Target, a DUF2316 domain-containing protein from an unclassified Enterococcus: MSLTPQEMQATRTSFQENITLLNQSFEEIAQALNTSAAYVQAVANLDAVHIEDPWILKNYLEGQLQHSGKKPIPFTALKGDFHQYWFLDSQRIESGKLERSN

Starting design, an antibody Fv: VH: EVQLVESGGGLVQPGRSLKLSCLASGSTSGIRVLKWIRQAPGKGLEWVASITTSTGTTYYADTVKGRFTISRDNARNTLYLQMTSLRSEDTALYYCAAGVVLSLFNYRFFWGPGTVVTVSS VL: EIVLTQSPTTMAASPGEKVTLNCLASSSLEEVTWYQQKSGASPKLWIYGTSNLASGVPNRFSGSGSGTSYSLAISSMEAEDVATYYCLHDLSVEPVTFGAGTKLELK

The predicted pose of the binder on its target:
Amino acid sequence: MSLTPQEMQATRTSFQENITLLNQSFEEIAQALNTSAAYVQAVANLDAVHIEDPWILKNYLEGQLQHSGKKPIPFTALKGDFHQYWFLDSQRIESGKLERSN
Amino acid sequence: EVQLVESGGGLVQPGRSLKLSCLASGSTSGIRVLKWIRQAPGKGLEWVASITTSTGTTYYADTVKGRFTISRDNARNTLYLQMTSLRSEDTALYYCAAGVVLSLFNYRFFWGPGTVVTVSS
Amino acid sequence: EIVLTQSPTTMAASPGEKVTLNCLASSSLEEVTWYQQKSGASPKLWIYGTSNLASGVPNRFSGSGSGTSYSLAISSMEAEDVATYYCLHDLSVEPVTFGAGTKLELK
């Protein structure tokens, strides 16, 4: 789904809130996602290389928060079953890895 | 932008076969899905078939399952629709459409002008 | 399968009239997209994400709705708005059937 600038800003805020709630460093998140801390921050800022990457970060944050017994802060725009969307490579999202940006 | 040009339409008898082509040009690397959509004379738009570029997974409307095959040739940037066992109800203007990711969270469909298929005795 | 029911099937409006076209989904959707199709032309993206105007679409157009009920409105009908308008849900790999369209005519 295409996002307005307002929806993009709300998504950045949701990433910041969930990362804060999780209480992991960017380096810890990056190690889990097989990337750099700088790229994790870029994805959270919606400066990702791949359209799938914000979904990968979202799924990681939600999974970790739930495992820790914390309720994730909902996303308003990254919603629905990503397997159903034609613009997403669901296999890349299922991999749970961001890989280094070129 | 992406430009799409369909070809291969024509007049065919019921029960015969026809293969449509759609050539994609321009900024084609962002294409994530390709579709055939048809419009019978005086009727609305009807989705026919889709193919994803990531996995090559194909999807068909119930009205064409078992008779139509969607495929693509990446090297030629060409989408195909192989139609068999054609019926008069298949008479329509056939559009090629491409779903394109333009940037992060920005996508849209591009359409060709269509190619006419007439199935008549 | 999700069904989109558009109403009315045909509508006539005089210049300056307010126009509202409706699209009802058989189940809840994230959003709908609207296409404008003029006679003899390919469909054009008109409204995406329920309420966002595509590039070049006049500000007299608006879109709204949520869940199962969506609409396209024209605040003041103009002759150039004569077209058929289709709603659809175009996010899925298995696309929702197009609505049958509403033909908007000049009265």

The site combines the target's N-terminus, a largely hydrophobic patch around Leu46 and Ile51, and a loop carrying Tyr85, Trp86 and Phe87. Heavy CDR-H3 reaches all three, while light CDR-L3 hydrogen-bonds to the loop's backbone.

Antibody residues are labelled heavy or light and numbered sequentially along each chain; all other residues belong to the target. Every structure and binding outcome here is a computed prediction, with nothing measured in an assay.

## Round 1: light Y48R

Problem: Light Tyr48, in the framework, rests against target Ser2. Does Y48R damage predicted binding?

Solution: It doesn't; predicted binding is stable, and the substitution is not kept. Arginine hydrogen-bonds to Ser2, apparently an even trade for the ring's packing.

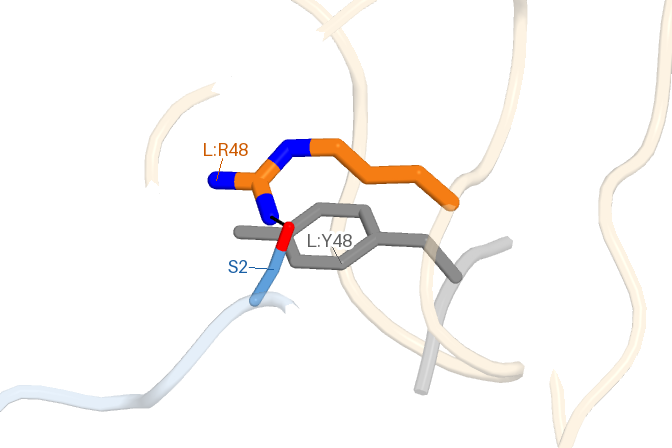
Light Y48R beside Ser2, with the old side chain gray, the new one orange and the target blue. Throughout, dashed lines are the polar contacts of just the one model drawn; the text follows the consensus of the predictions, so the two can differ.

## Round 2: heavy F109L

Problem: Heavy Phe109, in CDR-H3, lies against target Trp86. Is F109L likely to strengthen binding?

Solution: No, it is predicted to be neutral, so phenylalanine stays. Leucine makes no lasting target contact, suggesting that this ring contact contributes little.

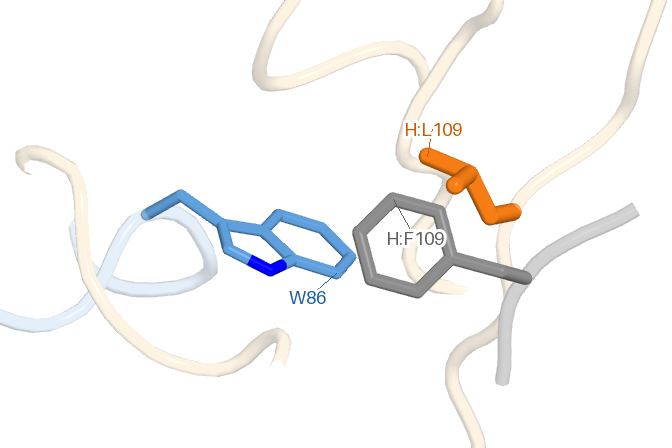
Heavy F109L with target Trp86.

## Round 3: heavy V100Y/L104F

Problem: In CDR-H3, heavy Val100 grazes target Trp86, and heavy Leu104 nestles among Leu46, Ala48, Ile51 and Pro54. Judge V100Y/L104F: does predicted binding drop?

Solution: Yes, it drops, and the pair is discarded. Tyrosine still only grazes Trp86, while phenylalanine keeps leucine's partners and adds His50. The extra bulk may fit poorly, but the contacts do not explain the loss or assign it to either substitution.

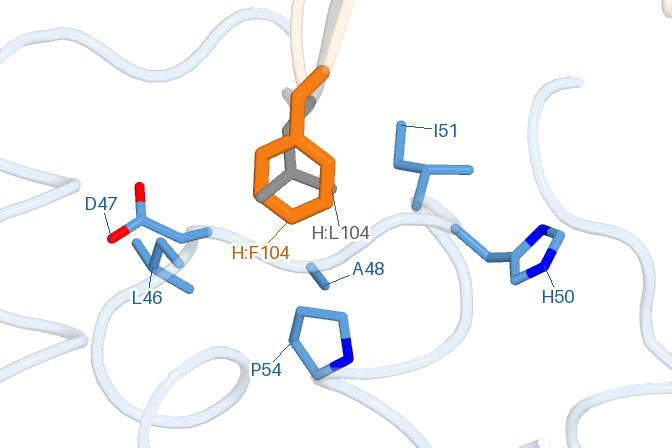
Heavy L104F among target Leu46, Ala48, His50, Ile51 and Pro54.

## Round 4: light E30I

Problem: Light Glu30, in CDR-L1, hydrogen-bonds to target Tyr85. Does E30I lose or gain affinity relative to the best design so far?

Solution: Neither is predicted, and glutamate stays. Isoleucine merely brushes Lys79, Gly80 and Tyr85, and heavy Tyr107 stops packing against Ser2. The hydrogen bond seems dispensable.

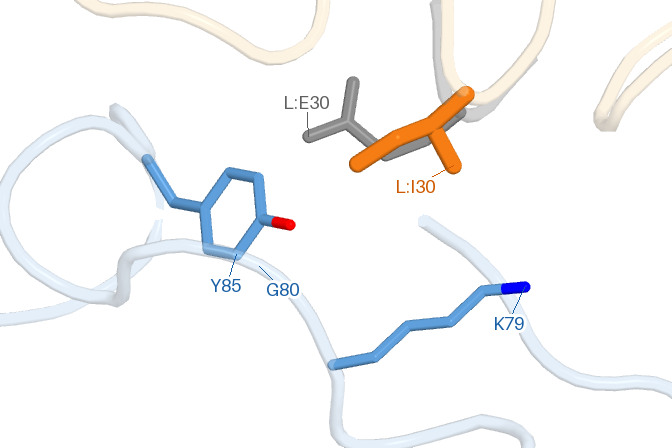
Light E30I near target Lys79, Gly80 and Tyr85.

## Round 5: heavy S54R

Problem: Heavy Ser54, in CDR-H2, scarcely reaches target Asp89. Does S54R damage binding?

Solution: It doesn't; predicted binding improves, making this the best design so far. Arginine lies against Asp89 and forms a salt bridge, although heavy Leu104 loses contact with Ala48. A long, positive side chain probably suits an acid that serine is too short to engage.

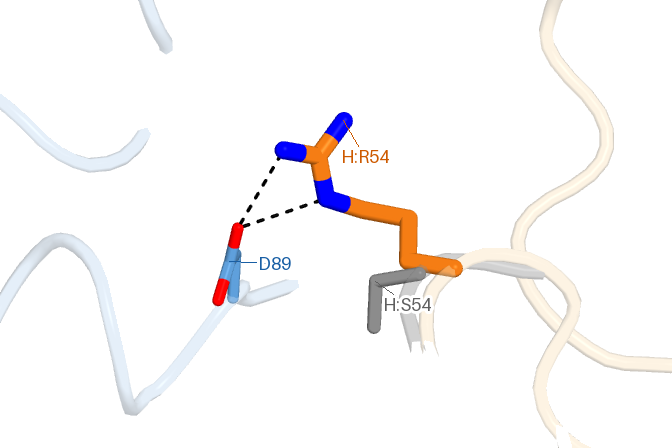
Heavy S54R with target Asp89.

## Round 6: heavy F105L/F109I

Problem: Heavy Phe105, in CDR-H3, shares a backbone hydrogen bond with target Leu3 and contacts Leu3, Met8, Leu46, Pro54 and Leu78. Heavy Phe109 meets Trp86. Is F105L/F109I likely to strengthen binding?

Solution: No, predicted binding is far weaker, and both phenylalanines stay. Leucine keeps the backbone bond but loses Pro54 and Leu78, and isoleucine hardly reaches Trp86. Elsewhere, heavy Leu104 regains Ala48 and heavy Tyr107 bonds to Met1's backbone. Since F109L is neutral, poorer filling of the hydrophobic patch by heavy Leu105 is the likelier cause, though it is not tested alone.

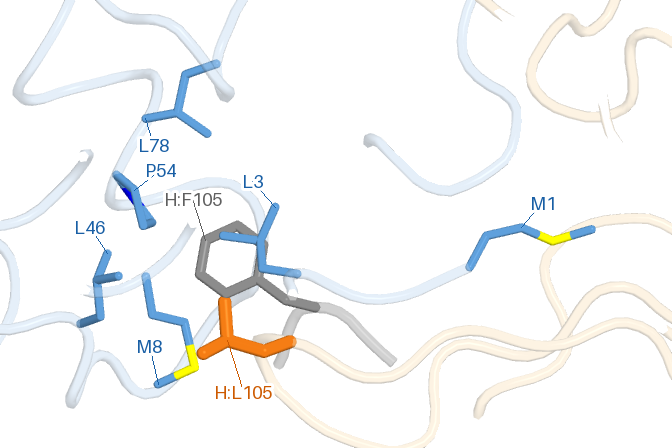
Heavy F105L among target Leu3, Met8, Leu46, Pro54 and Leu78.

## Round 7: heavy Y107V/light V93K

Problem: Heavy Tyr107, in CDR-H3, contacts target Met1, Ile51, Trp86 and Phe87, and its backbone bonds to Ser2. Light Val93, in CDR-L3, touches Trp86 and pairs backbones with Gln84. Judge Y107V/V93K: does binding drop?

Solution: No, predicted binding climbs, and both substitutions are carried forward. Heavy Val107 gives up only Ile51. Light Lys93 adds a hydrogen bond to His83's backbone and packing against Gln84 and Tyr85. Heavy Leu104 also picks up Ala48, and light Asn52 meets Thr4. Lysine's reach may help, or valine may let CDR-H3 settle better; this round cannot separate them.

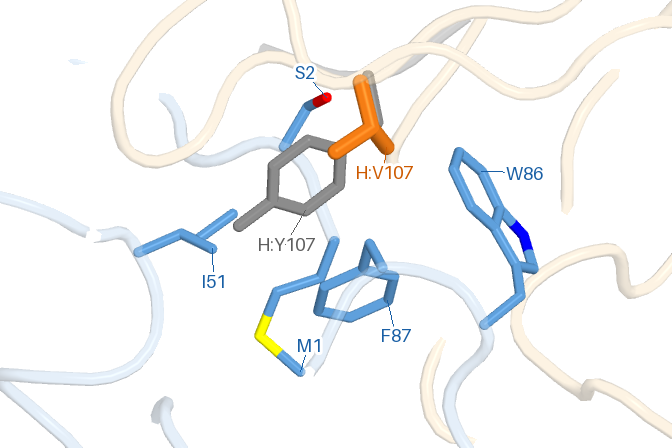
Heavy Y107V with target Met1, Ser2, Ile51, Trp86 and Phe87.

## Round 8: heavy N106D

Problem: Heavy Asn106, in CDR-H3, skims target Met1 and Ser2. Can you tell whether N106D loses or gains affinity?

Solution: Predicted affinity shows neither gain nor loss, so the substitution is set aside. Aspartate remains just as peripheral. Light Glu31 gains a bond to Ser2's backbone, while heavy Phe105 loses Pro54 and light Asn52 loses Thr4, shifts that may cancel.

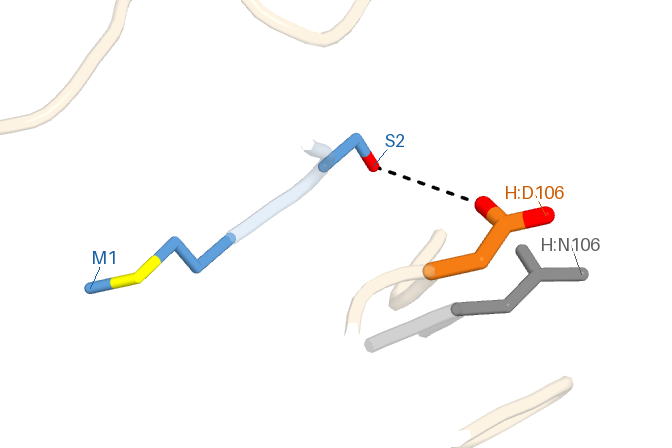
Heavy N106D beside target Met1 and Ser2.

## Round 9: heavy R54N/G99W

Problem: Heavy Arg54 forms a salt bridge with target Asp89 and now hydrogen-bonds to Gln91. Heavy Gly99, in CDR-H3, just brushes Trp86. Does R54N/G99W damage binding?

Solution: It does; predicted binding suffers greatly, and the pair is dropped. Asparagine has no stable hold on the target. The new tryptophan presses against Trp86, but heavy Arg32 and heavy Val107 stop packing against Phe87. The lost salt bridge and crowding by tryptophan could both contribute.

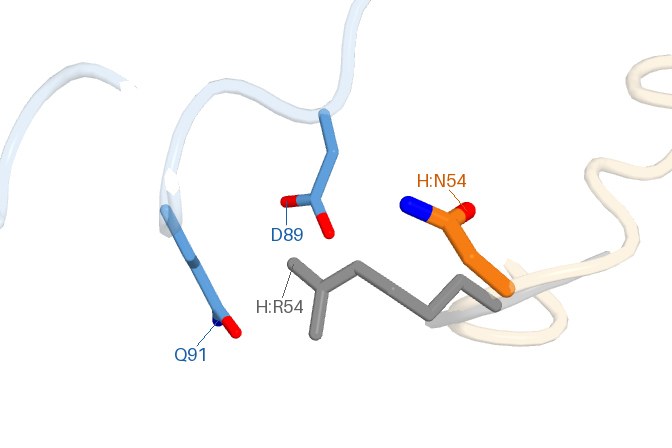
Heavy R54N with target Asp89 and Gln91.

## Round 10: light L91I

Problem: Light Leu91, in CDR-L3, contacts target Met1, Tyr85 and Phe87 and pairs backbones with Trp86. Is L91I likely to strengthen binding?

Solution: No, the prediction is neutral, and leucine stays. Isoleucine loses Met1 but keeps the backbone bond and both aromatic neighbours, which probably matter more.

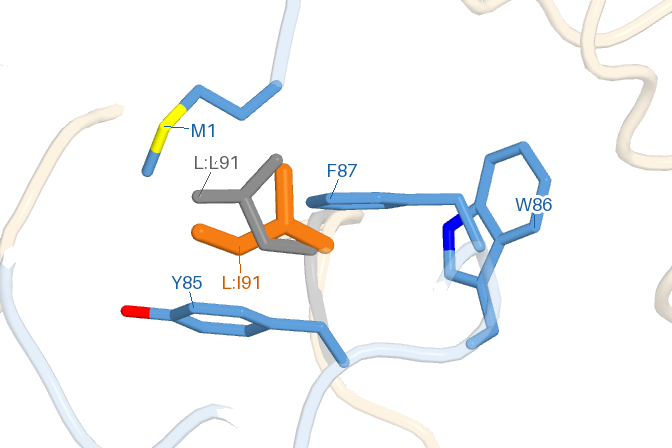
Light L91I with target Met1, Tyr85, Trp86 and Phe87.

## Round 11: heavy L104F/F105L

Problem: Heavy Leu104 covers target Leu46, Ala48, Ile51 and Pro54, while heavy Phe105 covers Leu3, Leu46, Pro54 and Leu78. Judge the swap L104F/F105L: does predicted binding drop?

Solution: Yes, it drops sharply, and the swap is rejected. Heavy Phe104 adds His50. Heavy Leu105 keeps the backbone bond to Leu3 but trades Pro54 and Leu78 for Met8, Ile51 and Trp55, and heavy Asn106 gains a bond to Ser2. With composition unchanged, the ring's placement seems to matter more than overall hydrophobicity.

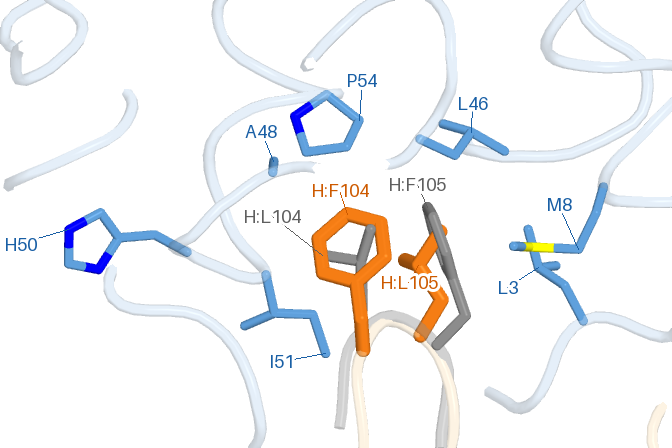
Heavy L104F/F105L among target Leu3, Met8, Leu46, His50, Ile51 and Pro54.

## Round 12: heavy V100I

Problem: Heavy Val100 makes only glancing contact with target Trp86. Does V100I lose or gain affinity against the best design so far?

Solution: Computed affinity does neither, so valine stays. Isoleucine is equally marginal, probably leaving its extra carbon little to do. Elsewhere, heavy Phe105 gains Met8 and light Glu30 leans on Tyr85, while light Asn52 loses Thr4.

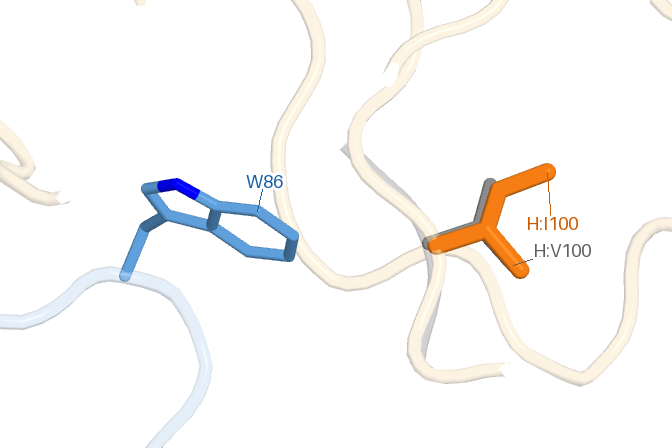
Heavy V100I near target Trp86.

## Round 13: heavy R32K/R54H

Problem: Heavy Arg32, in CDR-H1, forms a salt bridge with target Glu52, lies against Trp86 and Phe87, and bonds to Phe87's backbone. Heavy Arg54 engages Asp89 and Gln91. Does R32K/R54H damage binding?

Solution: It does; modelled binding suffers, and both arginines stay. Lysine retains only Trp86, and histidine scarcely reaches Asp89, so both salt bridges vanish. Arginine's reach and broad hydrogen-bonding tip may matter beyond charge alone, though each position's share is unknown.

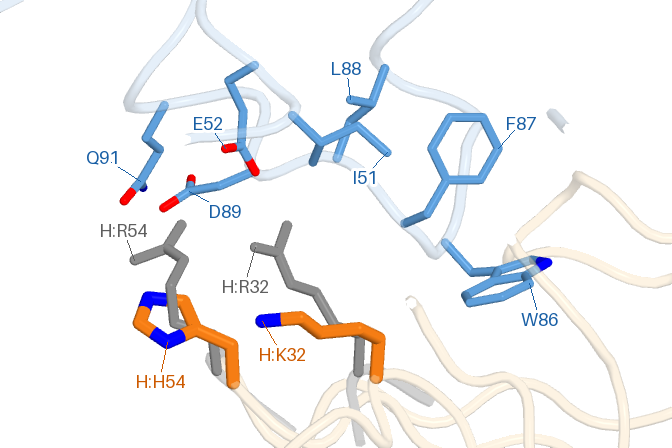
Heavy R32K/R54H with target Glu52, Trp86, Phe87, Asp89 and Gln91.

## Round 14: heavy V107I/F109Y

Problem: Heavy Val107 touches target Met1, Trp86 and Phe87, with a backbone bond to Ser2, and heavy Phe109 rests on Trp86. Is V107I/F109Y likely to strengthen binding?

Solution: No, it is predicted to be neutral, and neither is kept. Isoleucine reproduces valine's contacts. Tyrosine adds a hydrogen bond to Trp86, perhaps offset by heavy Arg54 losing its bond to Gln91.

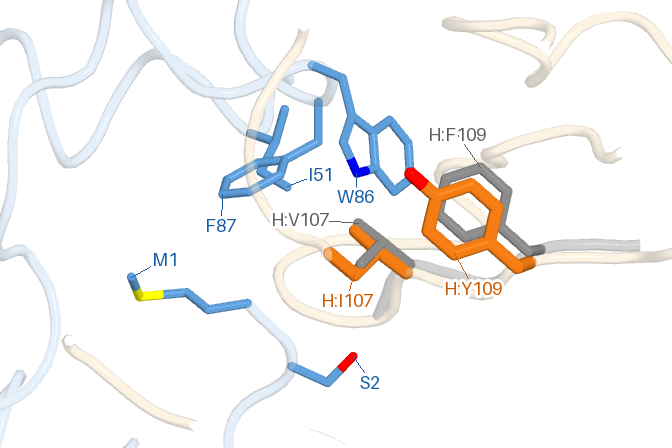
Heavy V107I/F109Y with target Met1, Ser2, Trp86 and Phe87.

## Round 15: light L91V/K93V

Problem: Light Leu91 contacts target Met1, Tyr85 and Phe87. Light Lys93 runs along Gln84, Tyr85 and Trp86 and bonds to His83's backbone. Judge L91V/K93V: does predicted binding drop?

Solution: No, it holds steady, and the best design so far is unchanged. Light Val91 loses Met1 and light Val93 loses His83 and Tyr85, but their backbone bonds to Trp86 and Gln84 persist. Light Ser92 gains a bond to Gln84's backbone, and light Glu30 packs against Tyr85. These gains may compensate, or lysine may contribute little in round 7.

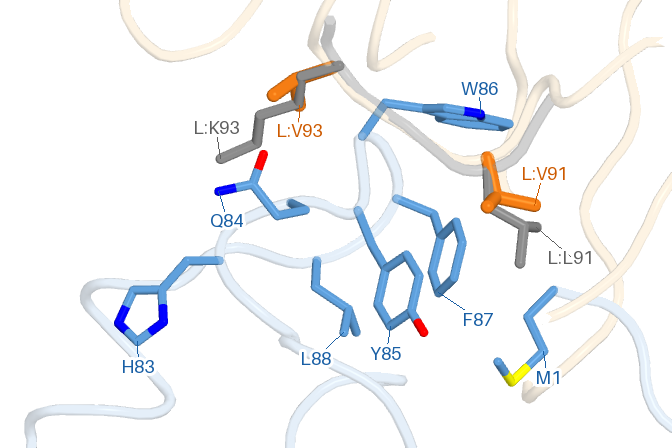
Light L91V/K93V with target Met1 and His83 through Leu88.

## Round 16: heavy N106D/light P95T

Problem: Heavy Asn106 skims target Met1 and Ser2, while light Pro95, in CDR-L3, has no consistent target contact. Does N106D/P95T lose or gain affinity?

Solution: It gains predicted affinity, and both substitutions are kept. Aspartate only grazes Ser2 and threonine makes no lasting contact, but heavy Phe105 gains Met8 and light Glu30 settles against Met1 and Tyr85. Because N106D alone is neutral, P95T appears to make the difference, by itself or in combination. Direct contacts do not explain this; replacing a rigid proline may let the loops adjust.

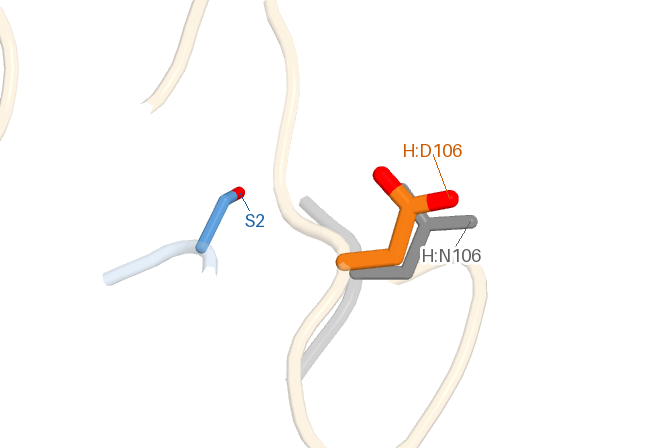
Heavy N106D beside target Ser2.

## The resulting design

The overall best design: VH: EVQLVESGGGLVQPGRSLKLSCLASGSTSGIRVLKWIRQAPGKGLEWVASITTRTGTTYYADTVKGRFTISRDNARNTLYLQMTSLRSEDTALYYCAAGVVLSLFDVRFFWGPGTVVTVSS VL: EIVLTQSPTTMAASPGEKVTLNCLASSSLEEVTWYQQKSGASPKLWIYGTSNLASGVPNRFSGSGSGTSYSLAISSMEAEDVATYYCLHDLSKETVTFGAGTKLELK

It carries heavy S54R/N106D/Y107V and light V93K/P95T. Its predicted binding is far better than the starting design's, and its interface is modelled with confidence.

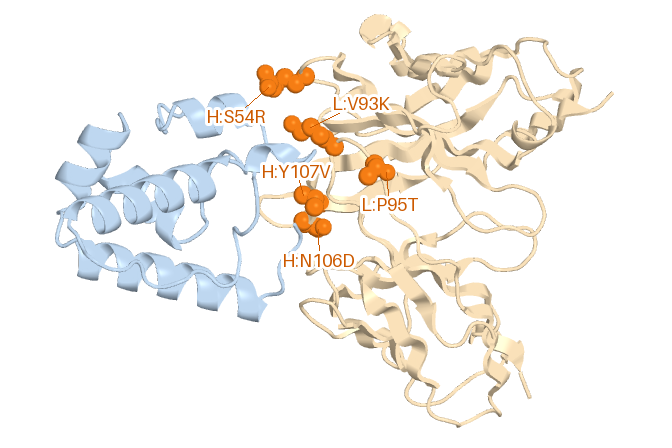
The whole final complex, with the target pale blue, the binder pale orange and side chains that differ from the start as orange spheres.

## What this target wants

The predictions favor leucine at heavy 104 and phenylalanine at heavy 105 on the hydrophobic surface around target Leu46. They also favor arginines at heavy 32 and 54, reaching Glu52 and Asp89, with the evidence clearest for heavy 54. A compact, branched hydrophobic residue suffices at heavy 107.

Light 91 and 93 hold the target's aromatic loop through backbone hydrogen bonds and tolerate some side-chain variety. Threonine at light 95 is favored alongside aspartate at heavy 106. Light 30, light 48 and heavy 109 accept the single substitutions tried, without predicted benefit.

The predictions discourage combinations that shrink heavy Phe105, replace the salt-bridging arginines, or put large aromatics at heavy 99, 100 or 104, although none of those changes is tested alone.